Tuning a nanobody against RaiA

The starting design was a nanobody set against the ribosome-associated translation inhibitor RaiA from a Schekmanbacteria bacterium, touching it with all three CDR loops and part of the framework. Every structure here was modelled, and every verdict on binding is a prediction drawn from the modelled interface, with nothing measured.

The target sequence, possibly a single domain of the protein: MQVKIQGRQIELTEALKNHVNKKLEKLKKYTDNILNASVVLSVQKYRQFAEITVHVDDQIMIGKSETNDMYVSIDQCVEKIETQLKKRKARYHSSKKKETSEKKSSESIVEKS

The starting nanobody, numbered sequentially rather than by an antibody scheme: QVQLQESGGGLVQAGGSLRLSCTTSGLISSINSLSWFRQAPGEEREFVGAIGVSDGDTDYADSVKGRFTISRDNAKNTFYLQMNSLKTEDTAVYYCAALARTPSNSSLLREYWGQGTQVTVSS

Predicted complex (target, then binder):
């Protein structure tokens, strides 16, 4: 998995980079097909924003979170992506019997955060 | 650099009040915001509240809204956390943290932490 991390108005410390990489590694238990991840970390006053975009096969999954603790914001992004991965596996498994409904399921891959 | 030192912790009965102080030193003009966090044994760090330095705007965790208030004294370079109506669940080590501009790149913010002060609320 290739990971790119950007900081906007915040210094990217080794602690932050390590936390991001550690949390993203947890996604591998849901799929072997993560191609890359893009992470944007930013701050405004005391609000700390994280956005994580993960490319899995032919899909893009996005988690966004804004809290007062950057580590919490990162964790919540990963949790939102975990939820999407779980839903994807459930839909993929049930669609083996219903190939004709495949077109409609692709319209709602990304969950708003 | 910015240095932070918490003080004012101690033992207090439930329903009581306590005021914590966060004394700032060093490049204090570089501070953009000041936040309070707490951590109880065996638990993850929890956000308590924050204040923006330039606008004075505040935000609080739902668990402390209406009971805790952040203020500042510019003459003393000190931020306060006033804690009222304390509950046993408020027992924790309390930390202050500042987001401040770095000396090497004033467009970038870095987080600086104090050492923490213990607050124990007895029933």
């Amino acid at each position: 998995m290739q990971v790119k991390i950007q900081g906007r108005q915040i210094e990217l410390t080794e602690a932050l980079k390590n936390h991001v990489n550690k949390k993203l590694e947890k996604l591998k238990k849901y799929t072997d097909n993560i191609l890359n991840a893009s992470v944007v970390l930013s701050v405004q006053k005391y609000r700390q924003f994280a956005e994580i975009t993960v490319h899995v096969d032919d899909q893009i999954m996005i988690g966004k979170s804004e809290t007062n603790d950057m580590y919490v914001s990162i964790d919540q992004c990963v949790e939102k992506i975990e939820t999407q991965l779980k839903k994807r596996k459930a839909r993929y498994h049930s669609s083996k019997k219903k190939e004709t409904s495949e077109k409609k399921s692709s319209e709602s891959i990304v969950e708003k955060s | 650099q910015v240095q932070l030192q918490e003080s004012g912790g101690g033992l207090v009965q439930a329903g009581g009040s306590l005021r914590l102080s966060c004394t700032t030193s060093g490049l204090i003009s570089s501070i953009n915001s000041l936040s309070w966090f707490r951590q109880a044994p065996g638990e993850e760090r929890e956000f308590v509240g924050a204040i923006g330095v330039s606008d004075g705007d505040t935000d609080y965790a739902d668990s402390v809204k209406g009971r805790f208030t952040i203020s500042r004294d510019n003459a003393k370079n000190t931020f306060y956390l006033q804690m009222n109506s304390l509950k046993t669940e408020d027992t924790a080590v309390y930390y202050c943290a500042a987001l401040a501009r770095t000396p090497s790149n004033s467009s970038l913010l870095r987080e600086y932490w104090g050492q923490g002060t213990q607050v124990t609320v007895s029933s």

CDR1 and CDR2 gathered around a target loop carrying Lys45 and Tyr46. The nanobody's Ser33 hydrogen-bonded to the Lys45 backbone, Asp55 and Asp57 formed salt bridges with that lysine, and Ala50 and Asp59 lay against the tyrosine. From the framework, Phe37 and Arg45 met the target's Asp69, and Phe47 met its Asn68. CDR3 ran alongside the target's loop from Gln9 to Glu11 and also reached the strand residues Val43 and Gln48. This design was the first reference, meaning the best so far, on which each mutant was built and against which it was judged.

The first mutant changed Asp59 to Ser, Leu99 to Ile and Ser107 to Pro, and the prediction left the reference the better binder by far. Asp59 had rested on the target's Tyr46, while the other two residues only grazed the target. The mutant could not be placed reliably. A shorter side chain beside the tyrosine or a proline constraining CDR3 might have been responsible.

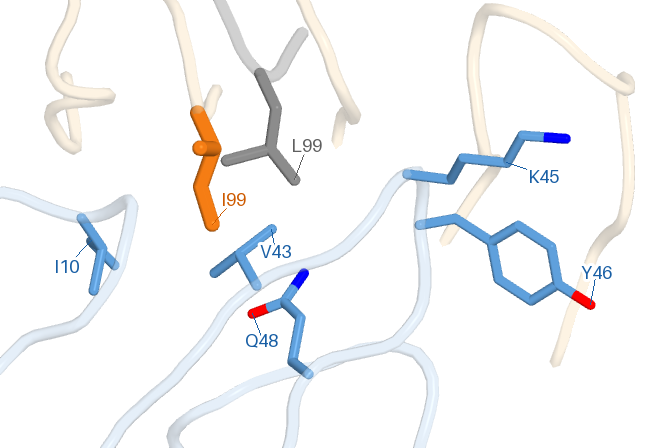
Leu99 to Ile near the target's Val43, Lys45, Tyr46 and Gln48, with the old side chain gray, the new one orange and target residues blue. These views use one predicted model apiece and draw its polar contacts as dashes; the discussion ignores those that don't recur across predictions.

With Ser33 to Ala and Thr102 to Arg, the nanobody was a much weaker predicted binder than the reference. Alanine lacks the hydroxyl that serine could offer the target's Lys45 backbone, and arginine added bulk where threonine had only brushed Glu11. No dependable complex emerged, so the lost hydrogen bond was only a suspect.

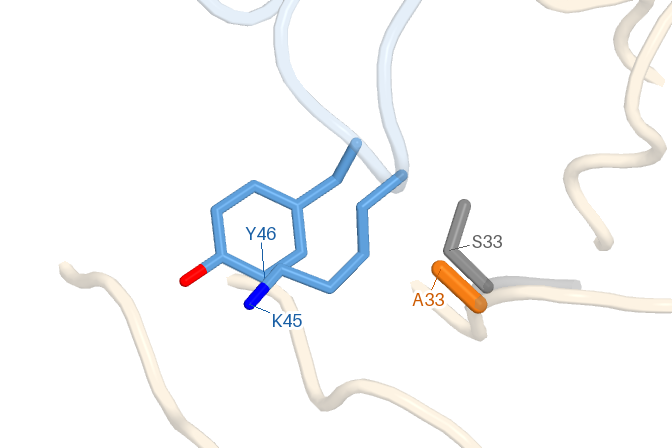
Ser33 to Ala beside the target's Lys45 and Tyr46, overlaid on the reference pose.

Changing Asp57 to Leu and Leu109 to Val sharply weakened predicted binding. Asp57 had paired with the target's Lys45 and hydrogen-bonded to Tyr46, and a leucine side chain can do neither. Leu109 had made backbone hydrogen bonds with Gln9 and Glu11 while leaning on Val43, which the shorter valine might struggle to reach. How this mutant would sit remained uncertain.

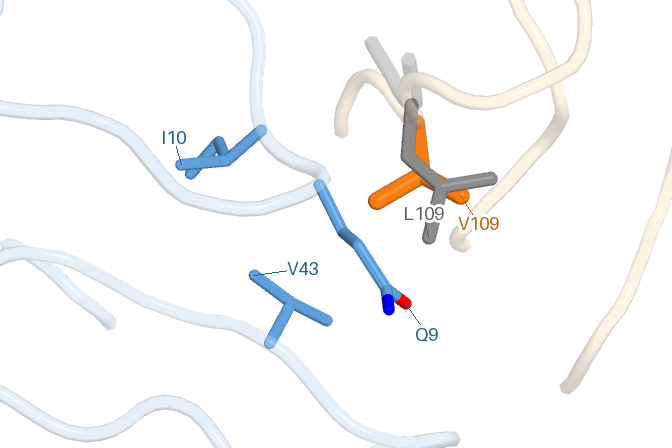
Leu109 to Val among the target's Gln9, Ile10 and Val43.

When Leu99 to Phe, Ser107 to Ala and Arg110 to Asp went in, the reference stayed far ahead in predicted binding. Arg110 had formed a salt bridge with the target's Glu11, so aspartate would set like charges together. The larger ring at 99 might also have crowded the region near Lys45 and Tyr46, but there was no trustworthy model to check either idea.

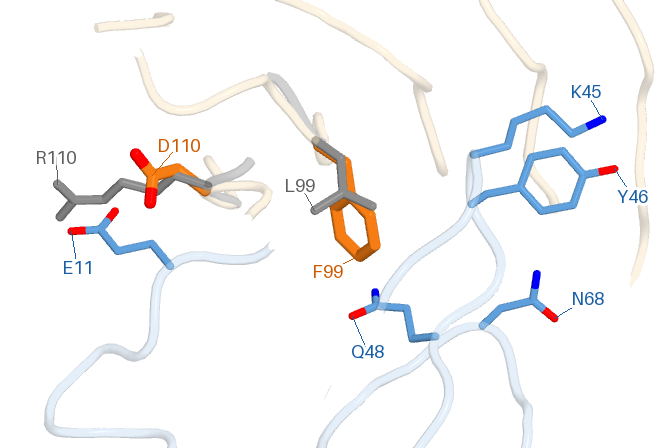
Leu99 to Phe and Arg110 to Asp, overlaid on the reference pose, with the target's Glu11, Lys45, Tyr46 and Gln48.

A nanobody carrying Leu108 to Ile and Glu111 to Gln came out as a stronger predicted binder and became the reference. Leucine had contacted the target's Gln9, whereas isoleucine, which branches closer to the backbone, also lay against Ile10 and Glu11. Gln111 gave up the glutamate's hydrogen bond to the target's Gln48. The broader packing plausibly outweighed that loss, though the two mutations were never separated.

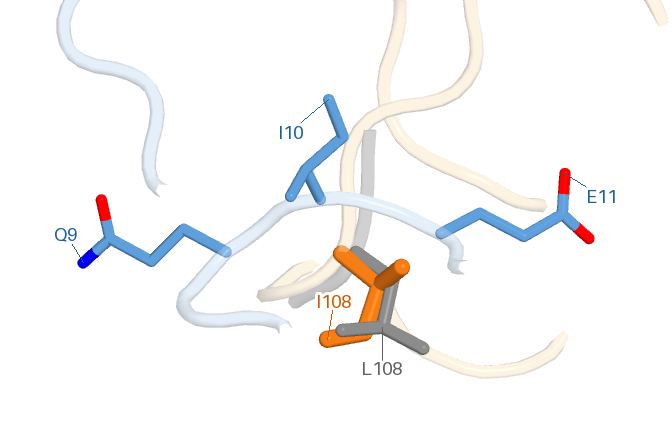
Leu108 to Ile against the target's Gln9, Ile10 and Glu11.

Arg110 to Lys, on its own, weakened predicted binding and was set aside. Both side chains lay against the target's Glu11 and formed a salt bridge with it, so the contacts did not explain the difference.

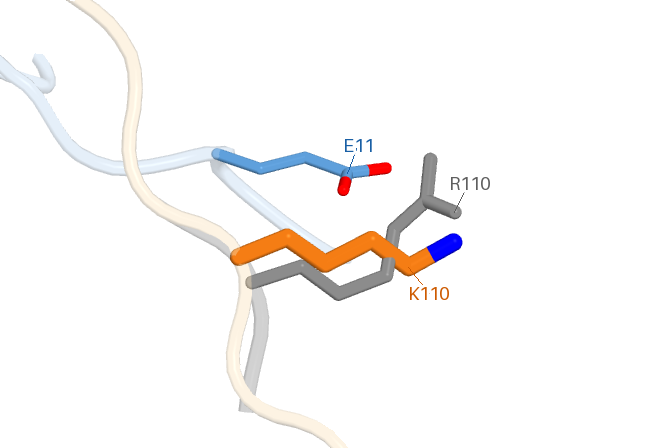
Arg110 to Lys beside the target's Glu11.

With Asn32 to Glu, Leu109 to Ile and Arg110 to Lys together, the reference was outperformed in the prediction, and all three were carried forward. Ile109 kept the backbone hydrogen bonds and the contact with the target's Val43, and added Ile10. The nanobody's Leu99 also settled against Gln48. Lys110 still touched Glu11 but lost the salt bridge, and Glu32, like the asparagine, only skimmed Lys45. Since lysine alone had fared worse, the gain probably came from the other mutations, perhaps from the added hydrophobic packing.

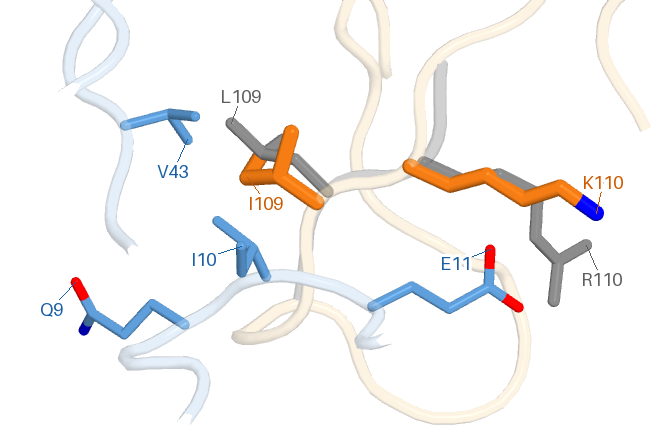
Leu109 to Ile and Arg110 to Lys with the target's Gln9, Ile10, Glu11 and Val43.

The mutant with Ser107 to Gly was a stronger predicted binder and took over as the reference. Neither residue made much contact with the target's Gln9, and the nanobody's Leu99 actually lost its packing on Gln48. The contacts offered no explanation, although glycine may have let CDR3 adopt a more comfortable backbone shape.

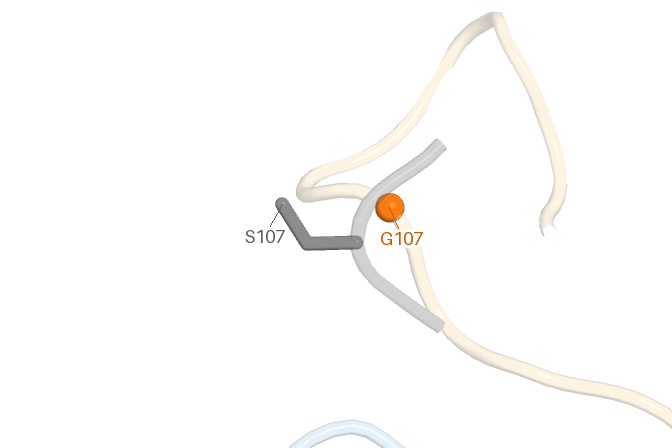
Ser107 to Gly, with no target residue close enough to be drawn.

Gly52 to Asn, in CDR2, lowered predicted binding. Glycine had hardly reached the target's Lys45 and Tyr46, and asparagine pressed against both. But the nanobody's Ser33 lost its hydrogen bond and packing with Lys45, and Asp55 lost its packing there too. The new side chain seems to have won its contacts at the expense of more useful ones.

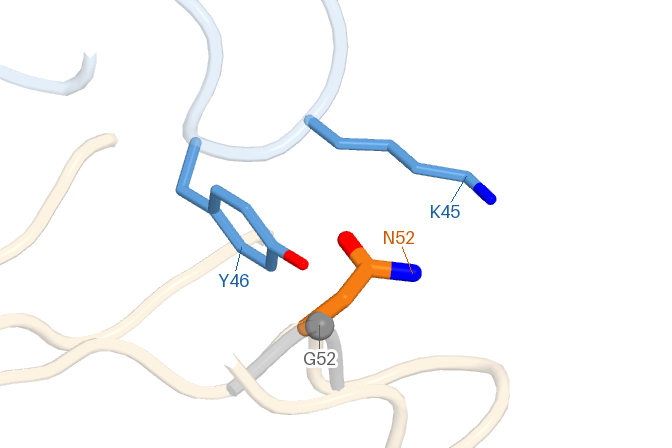
Gly52 to Asn next to the target's Lys45 and Tyr46.

Once Ala50 was changed to Glu, the reference was by far the better predicted binder. Alanine's methyl group had sat against the target's Tyr46, and with glutamate no convincing arrangement was found. Because this mutation came alone, the cost belonged to position 50, where a long, charged side chain probably did not fit.

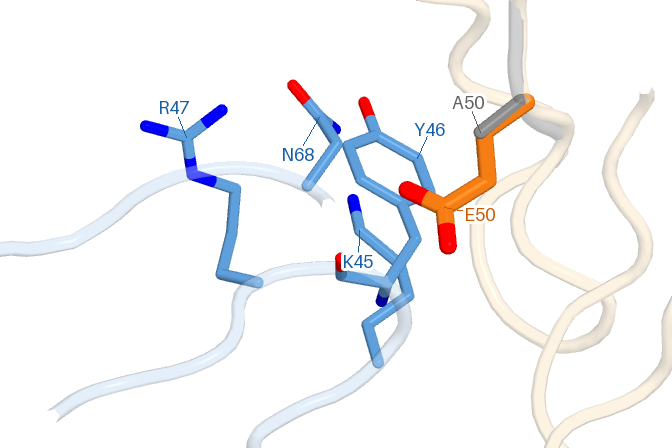
Ala50 to Glu, overlaid on the reference pose, near the target's Lys45, Tyr46, Arg47 and Asn68.

Combining Ile108 to Gln with Gln111 to Ser gave a much weaker predicted binder. Ile108 had been lying against the target's Ile10 and Glu11, while Gln111 scarcely met Gln48. The mutant's placement was unreliable, but trading a hydrophobic contact for a polar amide looked the likelier cause.

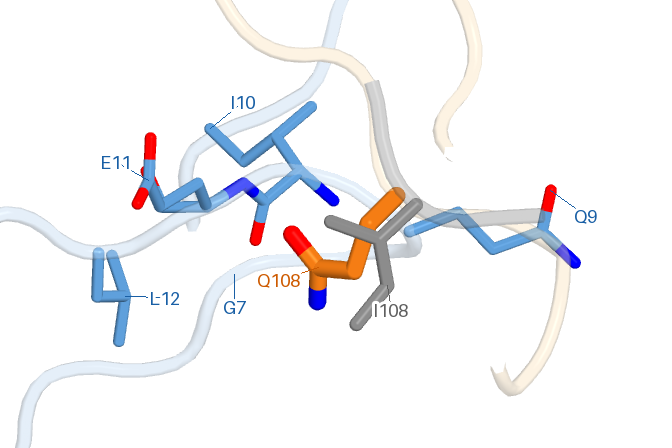
Ile108 to Gln, overlaid on the reference pose, along the target's Gln9, Ile10 and Glu11.

Ala50 to Leu, Ile51 to Thr and Ile109 to His together cut predicted binding steeply. Leucine added bulk beside the target's Tyr46, which Ile51 had only grazed. Histidine put a polar ring where isoleucine had met Val43 and bonded through its backbone to Gln9 and Glu11. The model gave no firm placement, and either site could have been at fault.

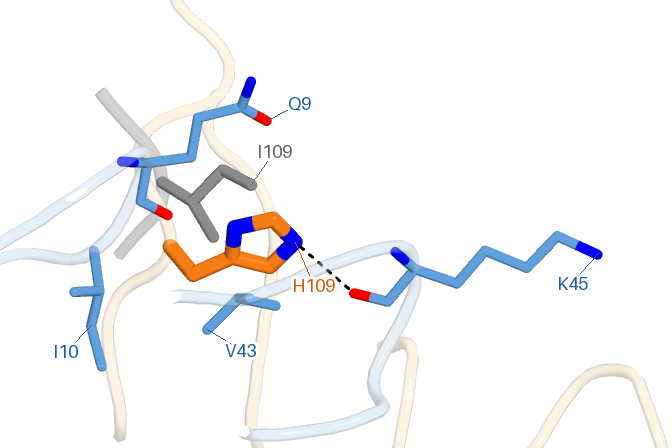
Ile109 to His among the target's Gln9, Ile10, Val43 and Lys45.

After Thr58 to Tyr, Leu99 to Thr and Ile108 to Tyr, the reference kept a wide lead in predicted binding. Thr99 gained a hydrogen bond to the target's Lys45 backbone, the nanobody's Asp57 gained a salt bridge with Arg47, and its Asp59 gained a hydrogen bond to Asn68. Tyr58 stayed at the fringe of Tyr46, while Tyr108 lay on Gln9 and Ile10 in place of Ile10 and Glu11. The contacts did not account for so large a drop, a reminder that extra polar bonds need not improve a design.

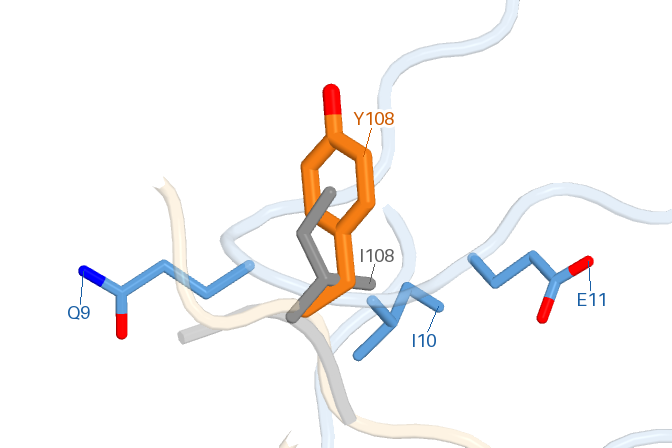
Ile108 to Tyr against the target's Gln9, Ile10 and Glu11.

The nanobody with Lys110 returned to Arg was comparable to the reference in predicted binding, so lysine stayed. Arginine kept the packing on the target's Glu11 and restored the salt bridge, to no clear benefit. Its earlier advantage over lysine apparently depended on the surrounding residues.

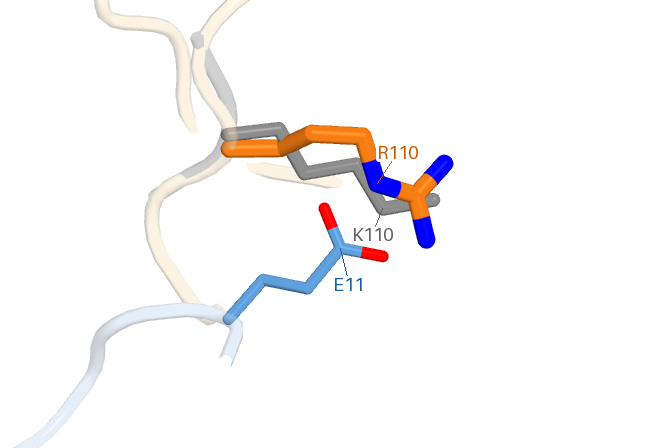
Lys110 to Arg beside the target's Glu11.

Glu32 to Asp left predicted binding essentially as it was, and glutamate was retained. Both acids made only glancing contact with the target's Lys45, which may be why their length mattered so little.

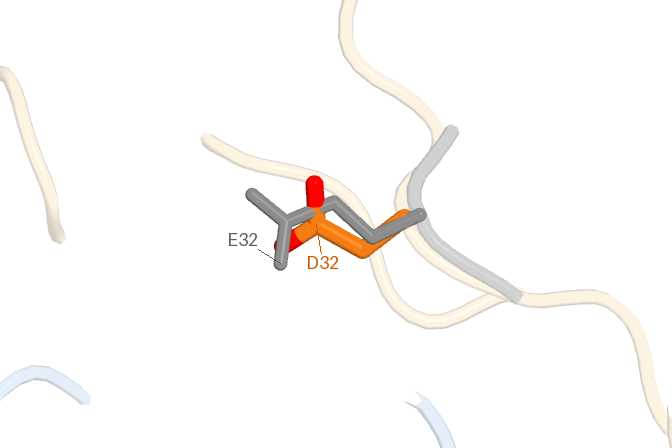
Glu32 to Asp, with no target residue near enough to appear.

With Ser33 to Glu, Ile51 to Leu and Thr58 to Ile, the reference again proved much the better predicted binder. Positions 51 and 58 had been marginal to the target's Tyr46, but Ser33 had touched both that ring and Lys45. Glutamate is larger and cannot ordinarily donate a hydrogen bond as serine does. That made it the leading suspect, though no credible complex was available to confirm it.

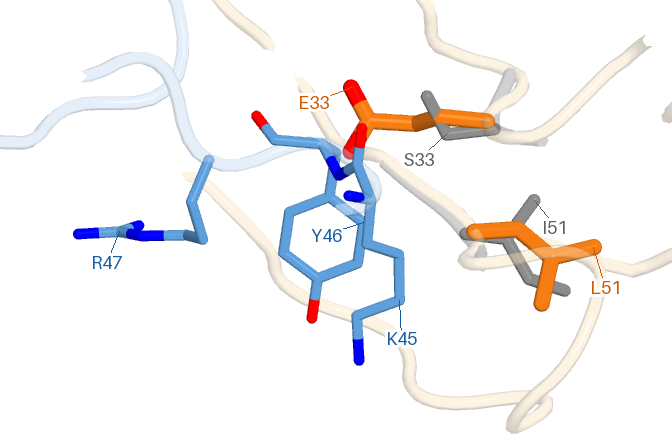
Ser33 to Glu and Ile51 to Leu, overlaid on the reference pose, near the target's Lys45, Tyr46 and Arg47.

The best design overall was therefore the reference established by Ser107 to Gly, which also carried Asn32 to Glu, Leu108 to Ile, Leu109 to Ile, Arg110 to Lys and Glu111 to Gln. It was predicted to bind far better than the start. Its confidently modelled interface preserved the original contacts around the target's Lys45, Tyr46, Asn68 and Asp69, and included a hydrogen bond from the nanobody's Arg101 to Gln9.

The final sequence: QVQLQESGGGLVQAGGSLRLSCTTSGLISSIESLSWFRQAPGEEREFVGAIGVSDGDTDYADSVKGRFTISRDNAKNTFYLQMNSLKTEDTAVYYCAALARTPSNSGIIKQYWGQGTQVTVSS

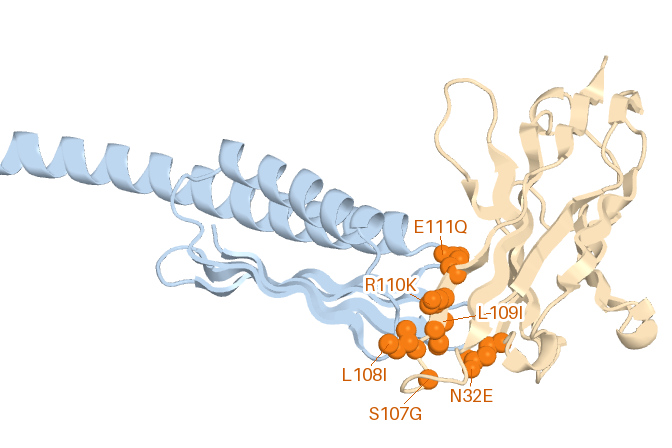
The whole final complex, with the target pale blue, the nanobody pale orange and the side chains that differ from the start as orange spheres.

Around the target's Lys45 and Tyr46, the predictions favored small residues and acids on the nanobody: serine at 33 for the backbone hydrogen bond, alanine at 50, glycine at 52, and aspartates at 55 and 57 to meet the lysine. The framework's Phe37, Arg45 and Phe47 covered the target's Asn68 and Asp69, though they were never varied. Along the target's Gln9 to Glu11 and at Val43, the predictions favored isoleucines at nanobody positions 108 and 109, with the backbone hydrogen bonds of 109 intact, glycine at 107, and either lysine or arginine at 110 in the final setting. They argued against enlarging 50 or 52 and, less firmly because those mutations came in groups, against replacing Ser33 or Asp57, putting polar or aromatic residues at 108 or 109, or facing the target's Glu11 with an acid.